# Fitting a helical minibinder to a phage major tail protein

This site poses a problem of mixed chemistry: greasy patches on a helix and neighbouring strands lie among charged side chains and exposed backbone, and a binder must cover the former without stranding the latter. The target is a TP901-1 family phage major tail protein from Eubacteriales, possibly a single domain. The binder has 63 residues, forming two helices joined by a loop. All structures and binding effects here come from computation, not experiment.

Target sequence: MYINIYGERSLIMAEIGAIRSRTAQANYLKVENKFEFLGLGFKDLDEEPGAQTKSTRYINDKSTSKSITGYEWQSGFNIDQIRSEKAIDYIMKIAEEQKIGSDAETDYVIVDMDKKVTGGAPTAEEYEARQFHIAIEVNKTGSDDGLMTGEGNFHGIGDVTLGTFDVKTLTFKAKK

Starting binder: GKSLEEQIDELAMEIIAIHRRMEELADMAVGNDVEIIVEFADLARERKAKLDELERVIEEFNQ

Backbone model:
Amino acid sequence: MYINIYGERSLIMAEIGAIRSRTAQANYLKVENKFEFLGLGFKDLDEEPGAQTKSTRYINDKSTSKSITGYEWQSGFNIDQIRSEKAIDYIMKIAEEQKIGSDAETDYVIVDMDKKVTGGAPTAEEYEARQFHIAIEVNKTGSDDGLMTGEGNFHGIGDVTLGTFDVKTLTFKAKK
Amino acid sequence: GKSLEEQIDELAMEIIAIHRRMEELADMAVGNDVEIIVEFADLARERKAKLDELERVIEEFNQ
């Protein structure tokens, strides 16, 4: 199928609108003390900030007041079980070996690839990033058209750490 | 010189081409391939710059 782009300007502008709403992020999971890029086999990695609220009505107020009391951050994942990918093999083994506690925990970094950090060393390749300590929950495995699949959640433990990530050295540097 | 409509059409086509290349790179990224990751990042910045430029040209066209 081939669309005449000069005669279909409204369709082109709708695609531009969809592109404008997309972010450009890279995701890394620490496996065996090394950050691994999450790409091949990862079908989605959607974040849920999980803001928690408290509603309070004081005796003399006619309405409630709301405050944000914390965050229960998580990120869903959906994968094809491409076991040559170290991150995928690591995630699936958590379920297969029934790992618990700290054995199911690691670090996870989300990198904003359109926010390159300037002013560093000439060889640096640093971008704004967020690091989470996470527990990995694998809650379903299965098969889709003959391919083995998996899905679950990364659950944030403690607070996010803001900082930078260098994609050449695979190192996260915390902002003070 | 190019009309504002022609500039809009060219920018839109360039943005779509960059986006498609970014999708190809995301599919090819395996095992911390730094060259692919850096190319993706460079394209992400280029795409953002062209989106901002397109917005400016559309605003001028609508005046």
């Amino acid at each position: 199928m081939y669309i005449n782009i000069y005669g279909e300007r409204s369709l082109i502008m709708a695609e531009i609108g969809a592109i404008r709403s997309r972010t450009a992020q890279a995701n890394y999971l620490k496996v065996e003390n090394k950050f691994e890029f999450l790409g091949l086999g990862f079908k989605d990695l959607d974040e849920e900030p999980g803001a928690q609220t408290k509603s309070t009505r004081y005796i003399n107020d006619k309405s409630t007041s709301k405050s944000i009391t914390g965050y229960e951050w998580q990120s869903g994942f959906n994968i094809d079980q491409i076991r040559s990918e170290k991150a995928i093999d690591y995630i699936m083994k958590i379920a297969e070996e029934q790992k618990i506690g700290s054995d199911a925990e690691t670090d996870y970094v989300i990198v904003d690839m359109d926010k390159k950090v300037t002013g560093g060393a000439p060889t640096a390749e640093e971008y704004e990033a967020r690091q989470f300590h996470i527990a990995i929950e694998v809650n379903k495995t299965g098969s889709d058209d003959g391919l083995m699949t998996g899905e679950g959640n990364f659950h944030g433990i403690g607070d996010v750490t803001l900082g930078t990530f260098d994609v050449k050295t695979l190192t996260f540097k915390a902002k003070k | 010189g190019k009309s504002l409509e022609e500039q809009i059409d060219e920018l839109a086509m360039e943005i779509i081409a960059i986006h498609r290349r970014m999708e190809e790179l995301a599919d090819m990224a395996v095992g911390n391939d730094v060259e692919i990751i850096v190319e993706f990042a460079d394209l992400a910045r280029e795409r953002k710059a062209k989106l901002d430029e397109l917005e400016r040209v559309i605003e001028e066209f609508n005046q």

Every mutation is in the binder. Each variant is compared with the template, the best design so far, and its mutations are kept only if it does better.

## Phenylalanine in place of Ala41, glutamine in place of Arg45

Does this variant bind more tightly than the starting design? Yes, it is predicted to, and it becomes the template. Ala41 touches the target's Met113 and Tyr127; the larger ring keeps Met113 and reaches the Thr23–Ala26 stretch and Phe37. Gln45 removes a positive charge near the target's Lys116 and hydrogen-bonds to the Met113 backbone. Either change could help.

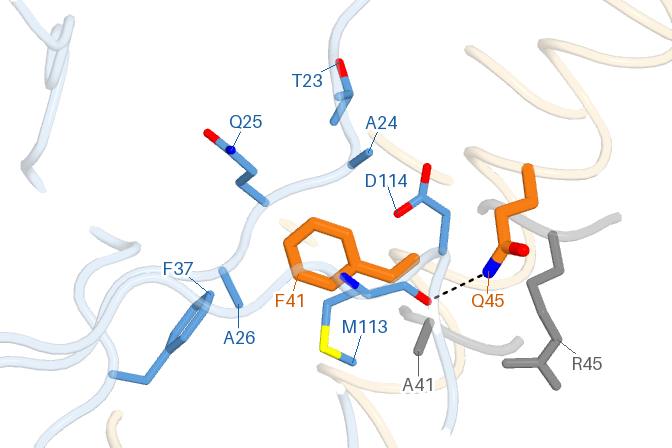
Phe41 and Gln45 near target Ala26, Phe37 and Met113, with old side chains gray, new ones orange and target residues blue. Here and below, any dashes link polar atoms that lie close in one sampled model; a bond that most other predictions lack is treated as absent in the text.

## Asparagine in place of Asp9, leucine in place of Arg20

How does this pair affect the bound state? It is predicted to destabilise it. The first helix gives up salt bridges from Asp9 to target Arg9 and from Arg20 to target Glu15, gaining almost nothing. Binder Glu5 also loses its bridge to target Arg9.

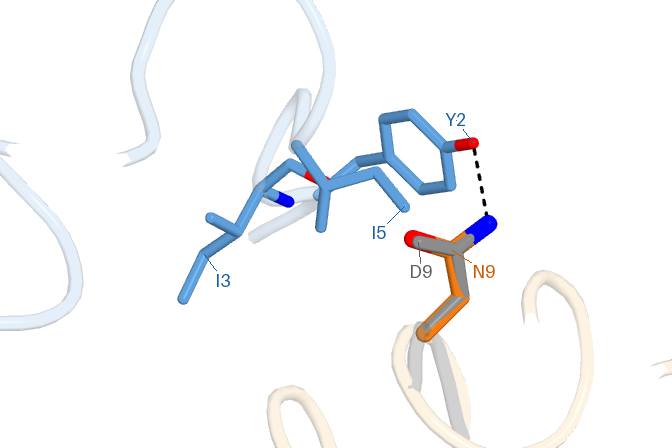
Position 9 as asparagine near target Tyr2, Ile3 and Ile5, with the old binder overlaid on the new pose.

## Lysine in place of Asp9, glutamine in place of Val38, tyrosine in place of Phe40

Is a colleague right that this variant binds more poorly? No, it is predicted to bind more strongly and becomes the template. Gln38 hydrogen-bonds to target Glu125 and Lys168, where valine makes only glancing contact. Tyr40 trades target Thr23 for Phe37 and Met113, and hydrogen-bonds to the Gln25 backbone. Lys9 has no lasting partner, so the Asp9 bridge appears dispensable. The pose shifts, and binder Ala29 gains a backbone hydrogen bond with target Leu40.

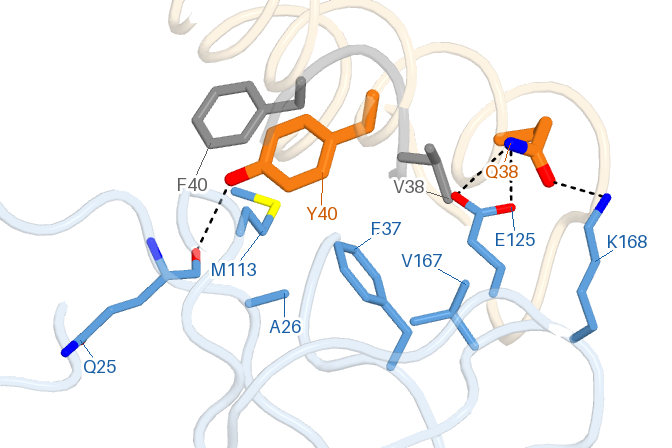
Tyr40 and Gln38 with target Gln25, Phe37, Met113, Glu125 and Lys168.

## Arginine in place of Ile37, asparagine in place of Gln45

What is the predicted effect on binding? Decline. Arg37 bridges to target Glu85 but abandons isoleucine's contact with target Phe37. Asn45, a carbon shorter than glutamine, loses the target's Met113 backbone, Lys116 and Tyr127. The binder shifts, and its loop loses backbone hydrogen bonds to target Leu40 and Glu85.

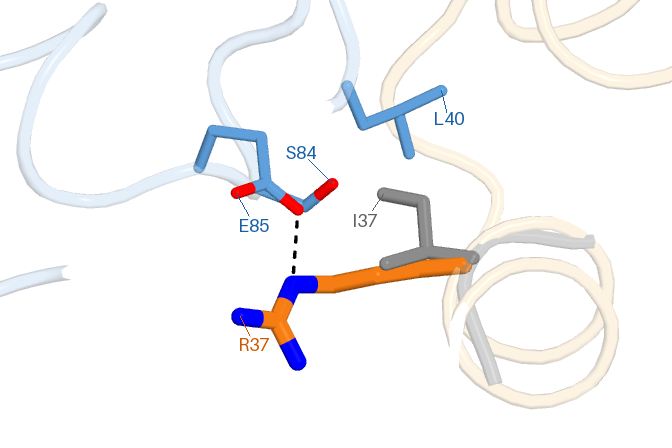
Arg37 near target Leu40 and Glu85, with the old binder overlaid on the new pose.

## Aspartate in place of Glu5, lysine in place of Ala12

Does this variant gain or lose affinity? It loses a great deal, by prediction. Asp5 exchanges a salt bridge with target Arg9 for a position near the like-charged target Glu8. Lys12 leaves alanine's contact with target Ile16 for Ile12 and Glu15, while binder Arg20 loses Glu15. The new bridge may merely displace an existing one.

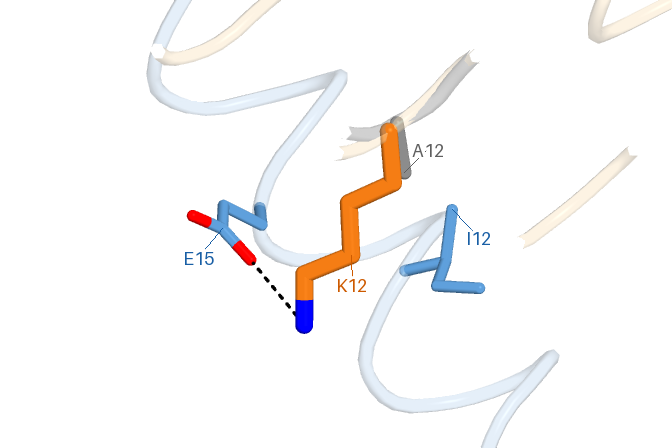
Lys12 near target Ile12 and Glu15, with the old binder overlaid on the new pose.

## Methionine in place of Phe41, lysine in place of Ile58

Is binding tighter than the template's? No, it is predicted to be far weaker. In the template, Phe41 nestles among target Ala26, Val111, Met113, Tyr127 and Val167; flexible methionine holds none of them. Lys58 meets target Met13, which isoleucine only grazes. The vacated pocket is the likelier cause.

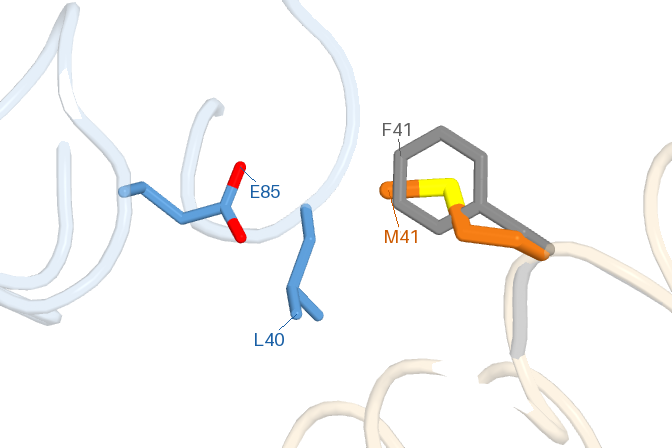
Met41 shown with target Leu40 and Glu85, with the old binder overlaid on the new pose.

## Glutamate in place of Met22, phenylalanine in place of Glu55

What happens to the bound state? It is destabilised in the model. Glu22 loses methionine's faint contact with target Met113, while Phe55 lies against target Ile16 and Arg20, where glutamate only brushes Arg20. These contacts do not explain the decline.

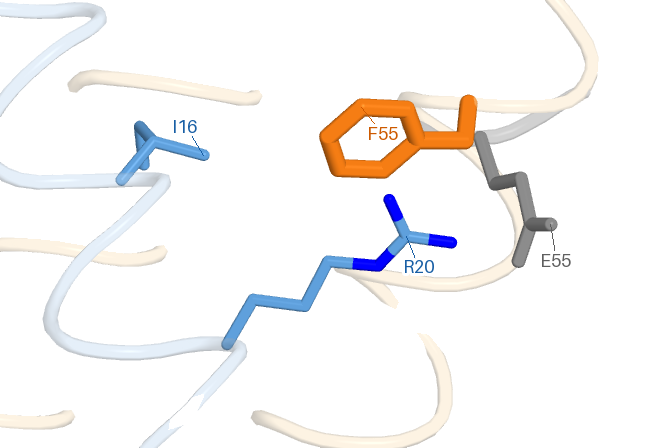
Phe55 beside target Ile16 and Arg20.

## Proline in place of Ile8, isoleucine in place of Val30

Is it true that this variant binds more poorly? Yes, according to the prediction. Both original residues are peripheral, yet the binder's backbone hydrogen bonds to target Leu40 and Glu85 disappear, as does Tyr40's bond to target Gln25. Proline may disturb the first helix, or isoleucine may crowd the loop.

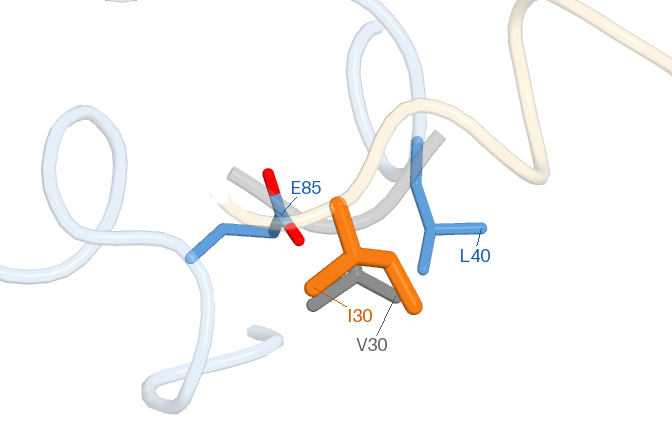
Ile30 near target Leu40 and Glu85.

## Arginine in place of Tyr40, methionine in place of Leu54

How is the expected binding best summed up? Steep decline. The variant has no reliably predicted placement. Leu54 only skims the target, so the stronger suspect is a charged chain replacing the ring that covers target Phe37 and Met113.

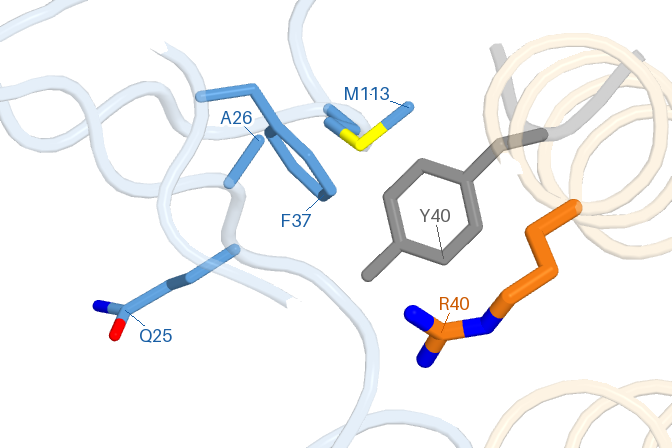
Arginine in place of Tyr40, with target Gln25, Phe37 and Met113.

## Arginine in place of Leu54, aspartate in place of Glu55

Is affinity gained or lost? A large loss is predicted. Both original residues sit at the interface's fringe. Asp55 now bridges to target Arg20, but Arg54, lying against target Ile16, brings a positive charge near that same arginine. Repulsion may outweigh the bridge.

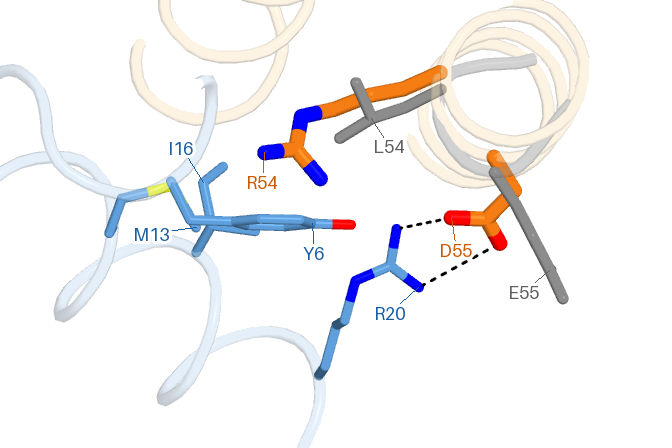
Arg54 and Asp55 with target Ile16 and Arg20.

## Glycine in place of Phe41, arginine in place of Gln45

Does this variant hold the target more tightly? No, far less tightly in the model. Glycine empties the hydrophobic pocket and probably loosens the helix. Arg45 hydrogen-bonds to target Tyr127, but loses the Met113 backbone and again confronts Lys116.

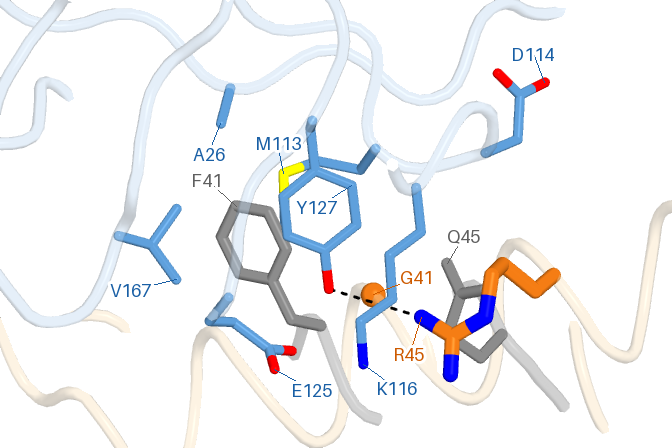
Gly41 and Arg45 with target Met113, Lys116 and Tyr127.

## Lysine in place of Asp27, glycine in place of Val30, phenylalanine in place of Leu54

How does the bound state respond? It is predicted to be severely destabilised, with no dependable docking arrangement. All the replaced residues touch the target only lightly, so their contacts do not identify a cause.

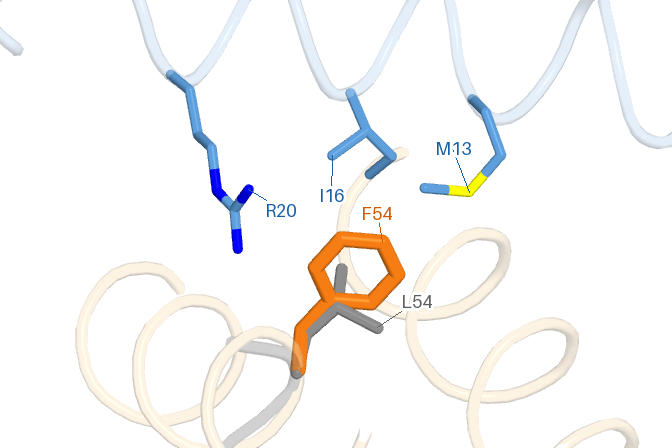
Phe54 near target Met13, Ile16 and Arg20, with the variant overlaid on the template's pose.

## Methionine in place of Gln38, histidine in place of Gln45

Would a colleague be right to expect poorer binding? Yes, much poorer binding is predicted. Met38 still touches target Glu125 and Lys168 but no longer hydrogen-bonds to them. His45 loses the target's Met113 backbone and finds no lasting replacement. Glutamine's reach and amide seem to suit this polar rim.

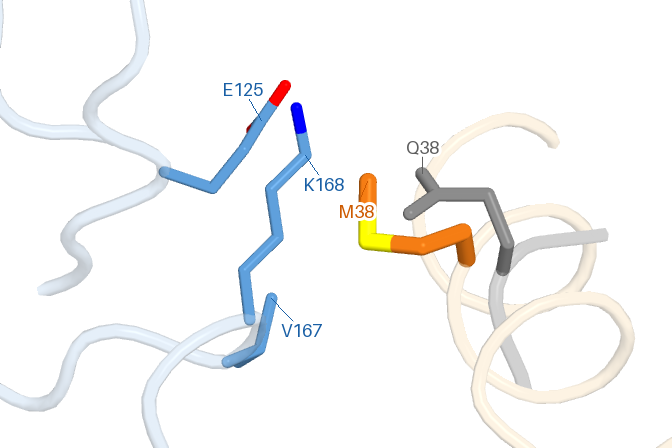
Met38 with target Glu125, Val167 and Lys168.

## Lysine in place of Ala26, glycine in place of Val30

What verdict describes the predicted consequence? Improvement, and this variant becomes the template. Lys26 hydrogen-bonds to target Asn27 and rests against Phe37, which alanine only grazes. Gly30, like valine, makes little contact. Binder Arg47 gains hydrogen bonds to the backbone of target Ile19 and Arg22, while binder Asn32 lets go of target Phe35 and Glu36. Glycine at 30 also appears in the preceding Lys27 variant, so its effect may depend on its companions.

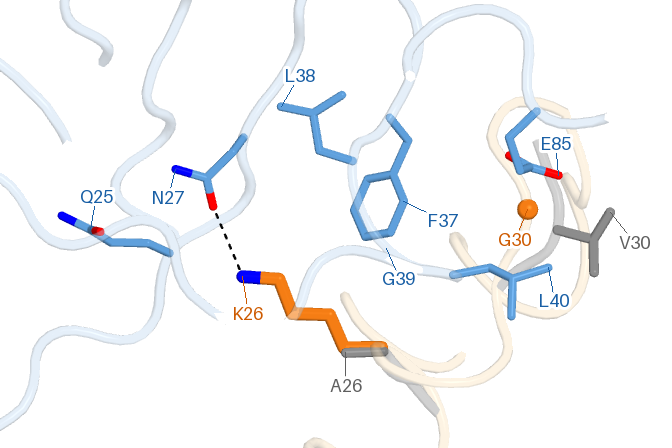
Lys26 and Gly30 with target Asn27, Phe37, Leu40 and Glu85.

## Glutamate in place of Lys26, tyrosine in place of Leu51

Does affinity rise or fall? It is predicted to fall. Glu26 makes a backbone hydrogen bond with target Leu40 but gives up Asn27 and Phe37. Tyr51 extends leucine's contact with target Arg20, adding a backbone hydrogen bond and reaching Ile16. Binder Tyr40 loses its bond to target Gln25, and the losses apparently dominate.

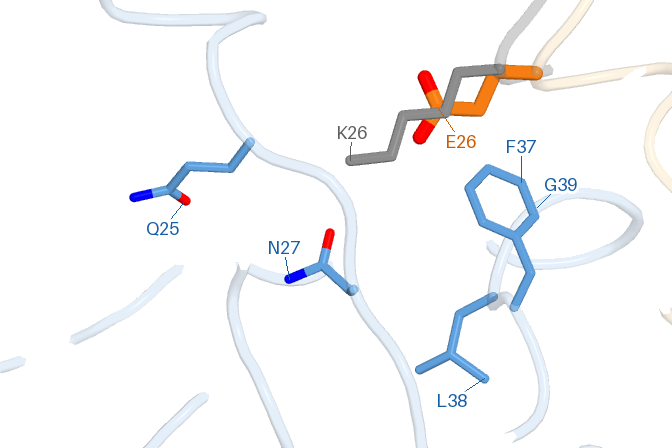
Glu26 near target Asn27, Phe37 and Gly39.

## Glutamate in place of Asp27, lysine in place of Phe61

Does this variant outbind the template? No, it is predicted to bind far more weakly, and its placement is uncertain. Asp27 only brushes the target's Gly39–Gly41 loop, and Phe61 has no lasting target contact, so the interface offers no explanation.

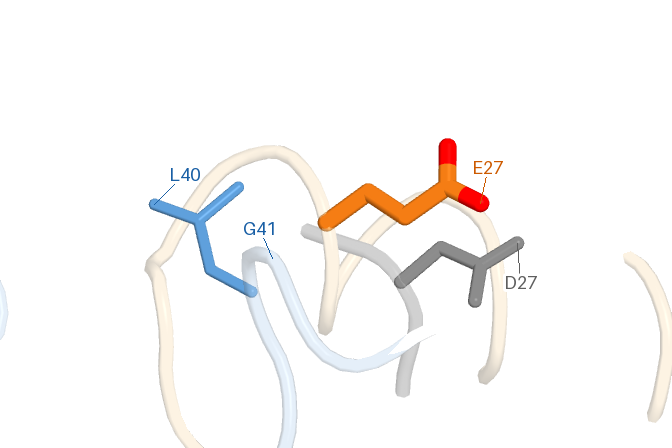
Glu27 near target Leu40 and Gly41, with the variant overlaid on the template's pose.

## Isoleucine in place of Gln38, phenylalanine in place of Tyr40, arginine in place of Gln45

What is the impact on the bound state? The model has it destabilised. Ile38 touches target Lys168 but drops the hydrogen bond to Glu125. Phe40 still covers target Phe37 and Met113 but lacks the hydroxyl for Gln25. Arg45 swaps the target's Met113 backbone for likely repulsion from Lys116. Greasy contact alone seems a poor substitute for these bonds.

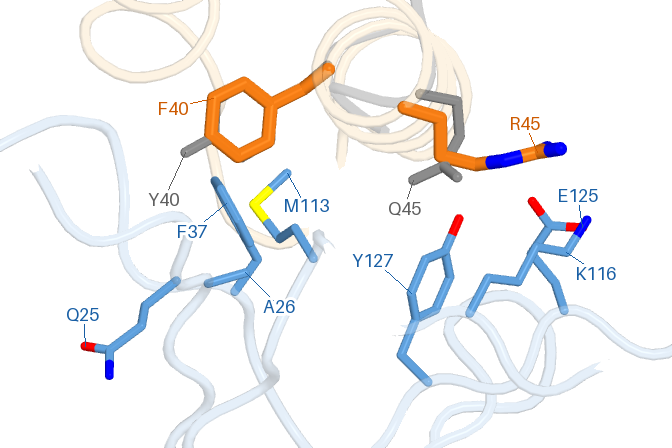
Phe40 and Arg45 with target Gln25, Phe37, Met113 and Lys116.

## Lysine in place of Glu5, phenylalanine in place of Arg20 and of Lys48

Is a colleague's forecast of weaker binding borne out? Yes, in the prediction. Phe48 extends lysine's contact with target Asp114 to Ala24 and Met113, but the salt bridges to target Arg9 and Glu15 vanish. The pose shifts, and the first helix loses contacts with target Ile16, plausibly because those bridges position it.

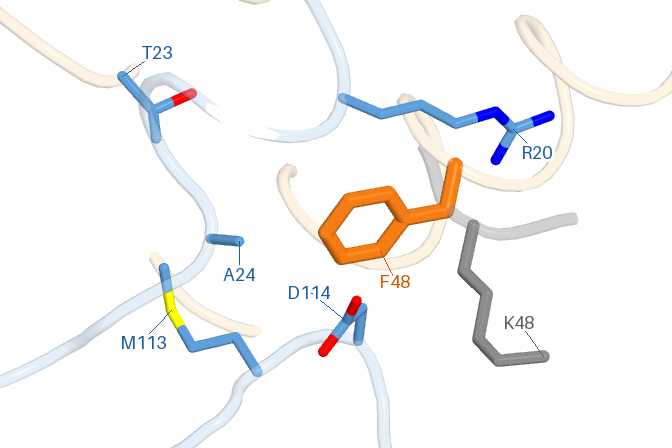
Phe48 with target Ala24, Met113 and Asp114.

## What the target wants

The best design carries Lys9, Lys26, Gly30, Gln38, Tyr40, Phe41 and Gln45. It is predicted to bind far better than the start, with a confidently modelled interface.

Final binder: GKSLEEQIKELAMEIIAIHRRMEELKDMAGGNDVEIIQEYFDLAQERKAKLDELERVIEEFNQ

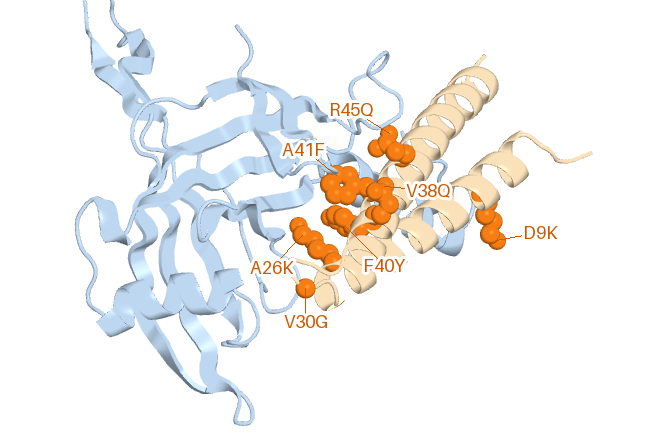
The final complex, with the target pale blue, the binder pale orange and side chains that differ from the start as orange spheres.

Because mutations come in groups, individual roles remain inferences. On the binder's second helix, the predictions favor phenylalanine at 41, in the pocket around target Met113 and Tyr127, and tyrosine at 40, combining a ring with a backbone hydrogen bond. They favor glutamines at 38 and 45 for the polar rim, and isoleucine at 37 against target Phe37.

On the first helix, they favor Glu5 and Arg20, paired with target Arg9 and Glu15, nonpolar residues at 12, 15 and 16 against target Ile16, and lysine at 26 reaching target Asn27. The binder's loop should keep its backbone bonds to target Leu40 and Glu85.

The predictions disfavor removing either aromatic ring, placing positive charge beside target Lys116 or Arg20, and trading established hydrogen bonds for a new salt bridge or extra hydrophobic contact.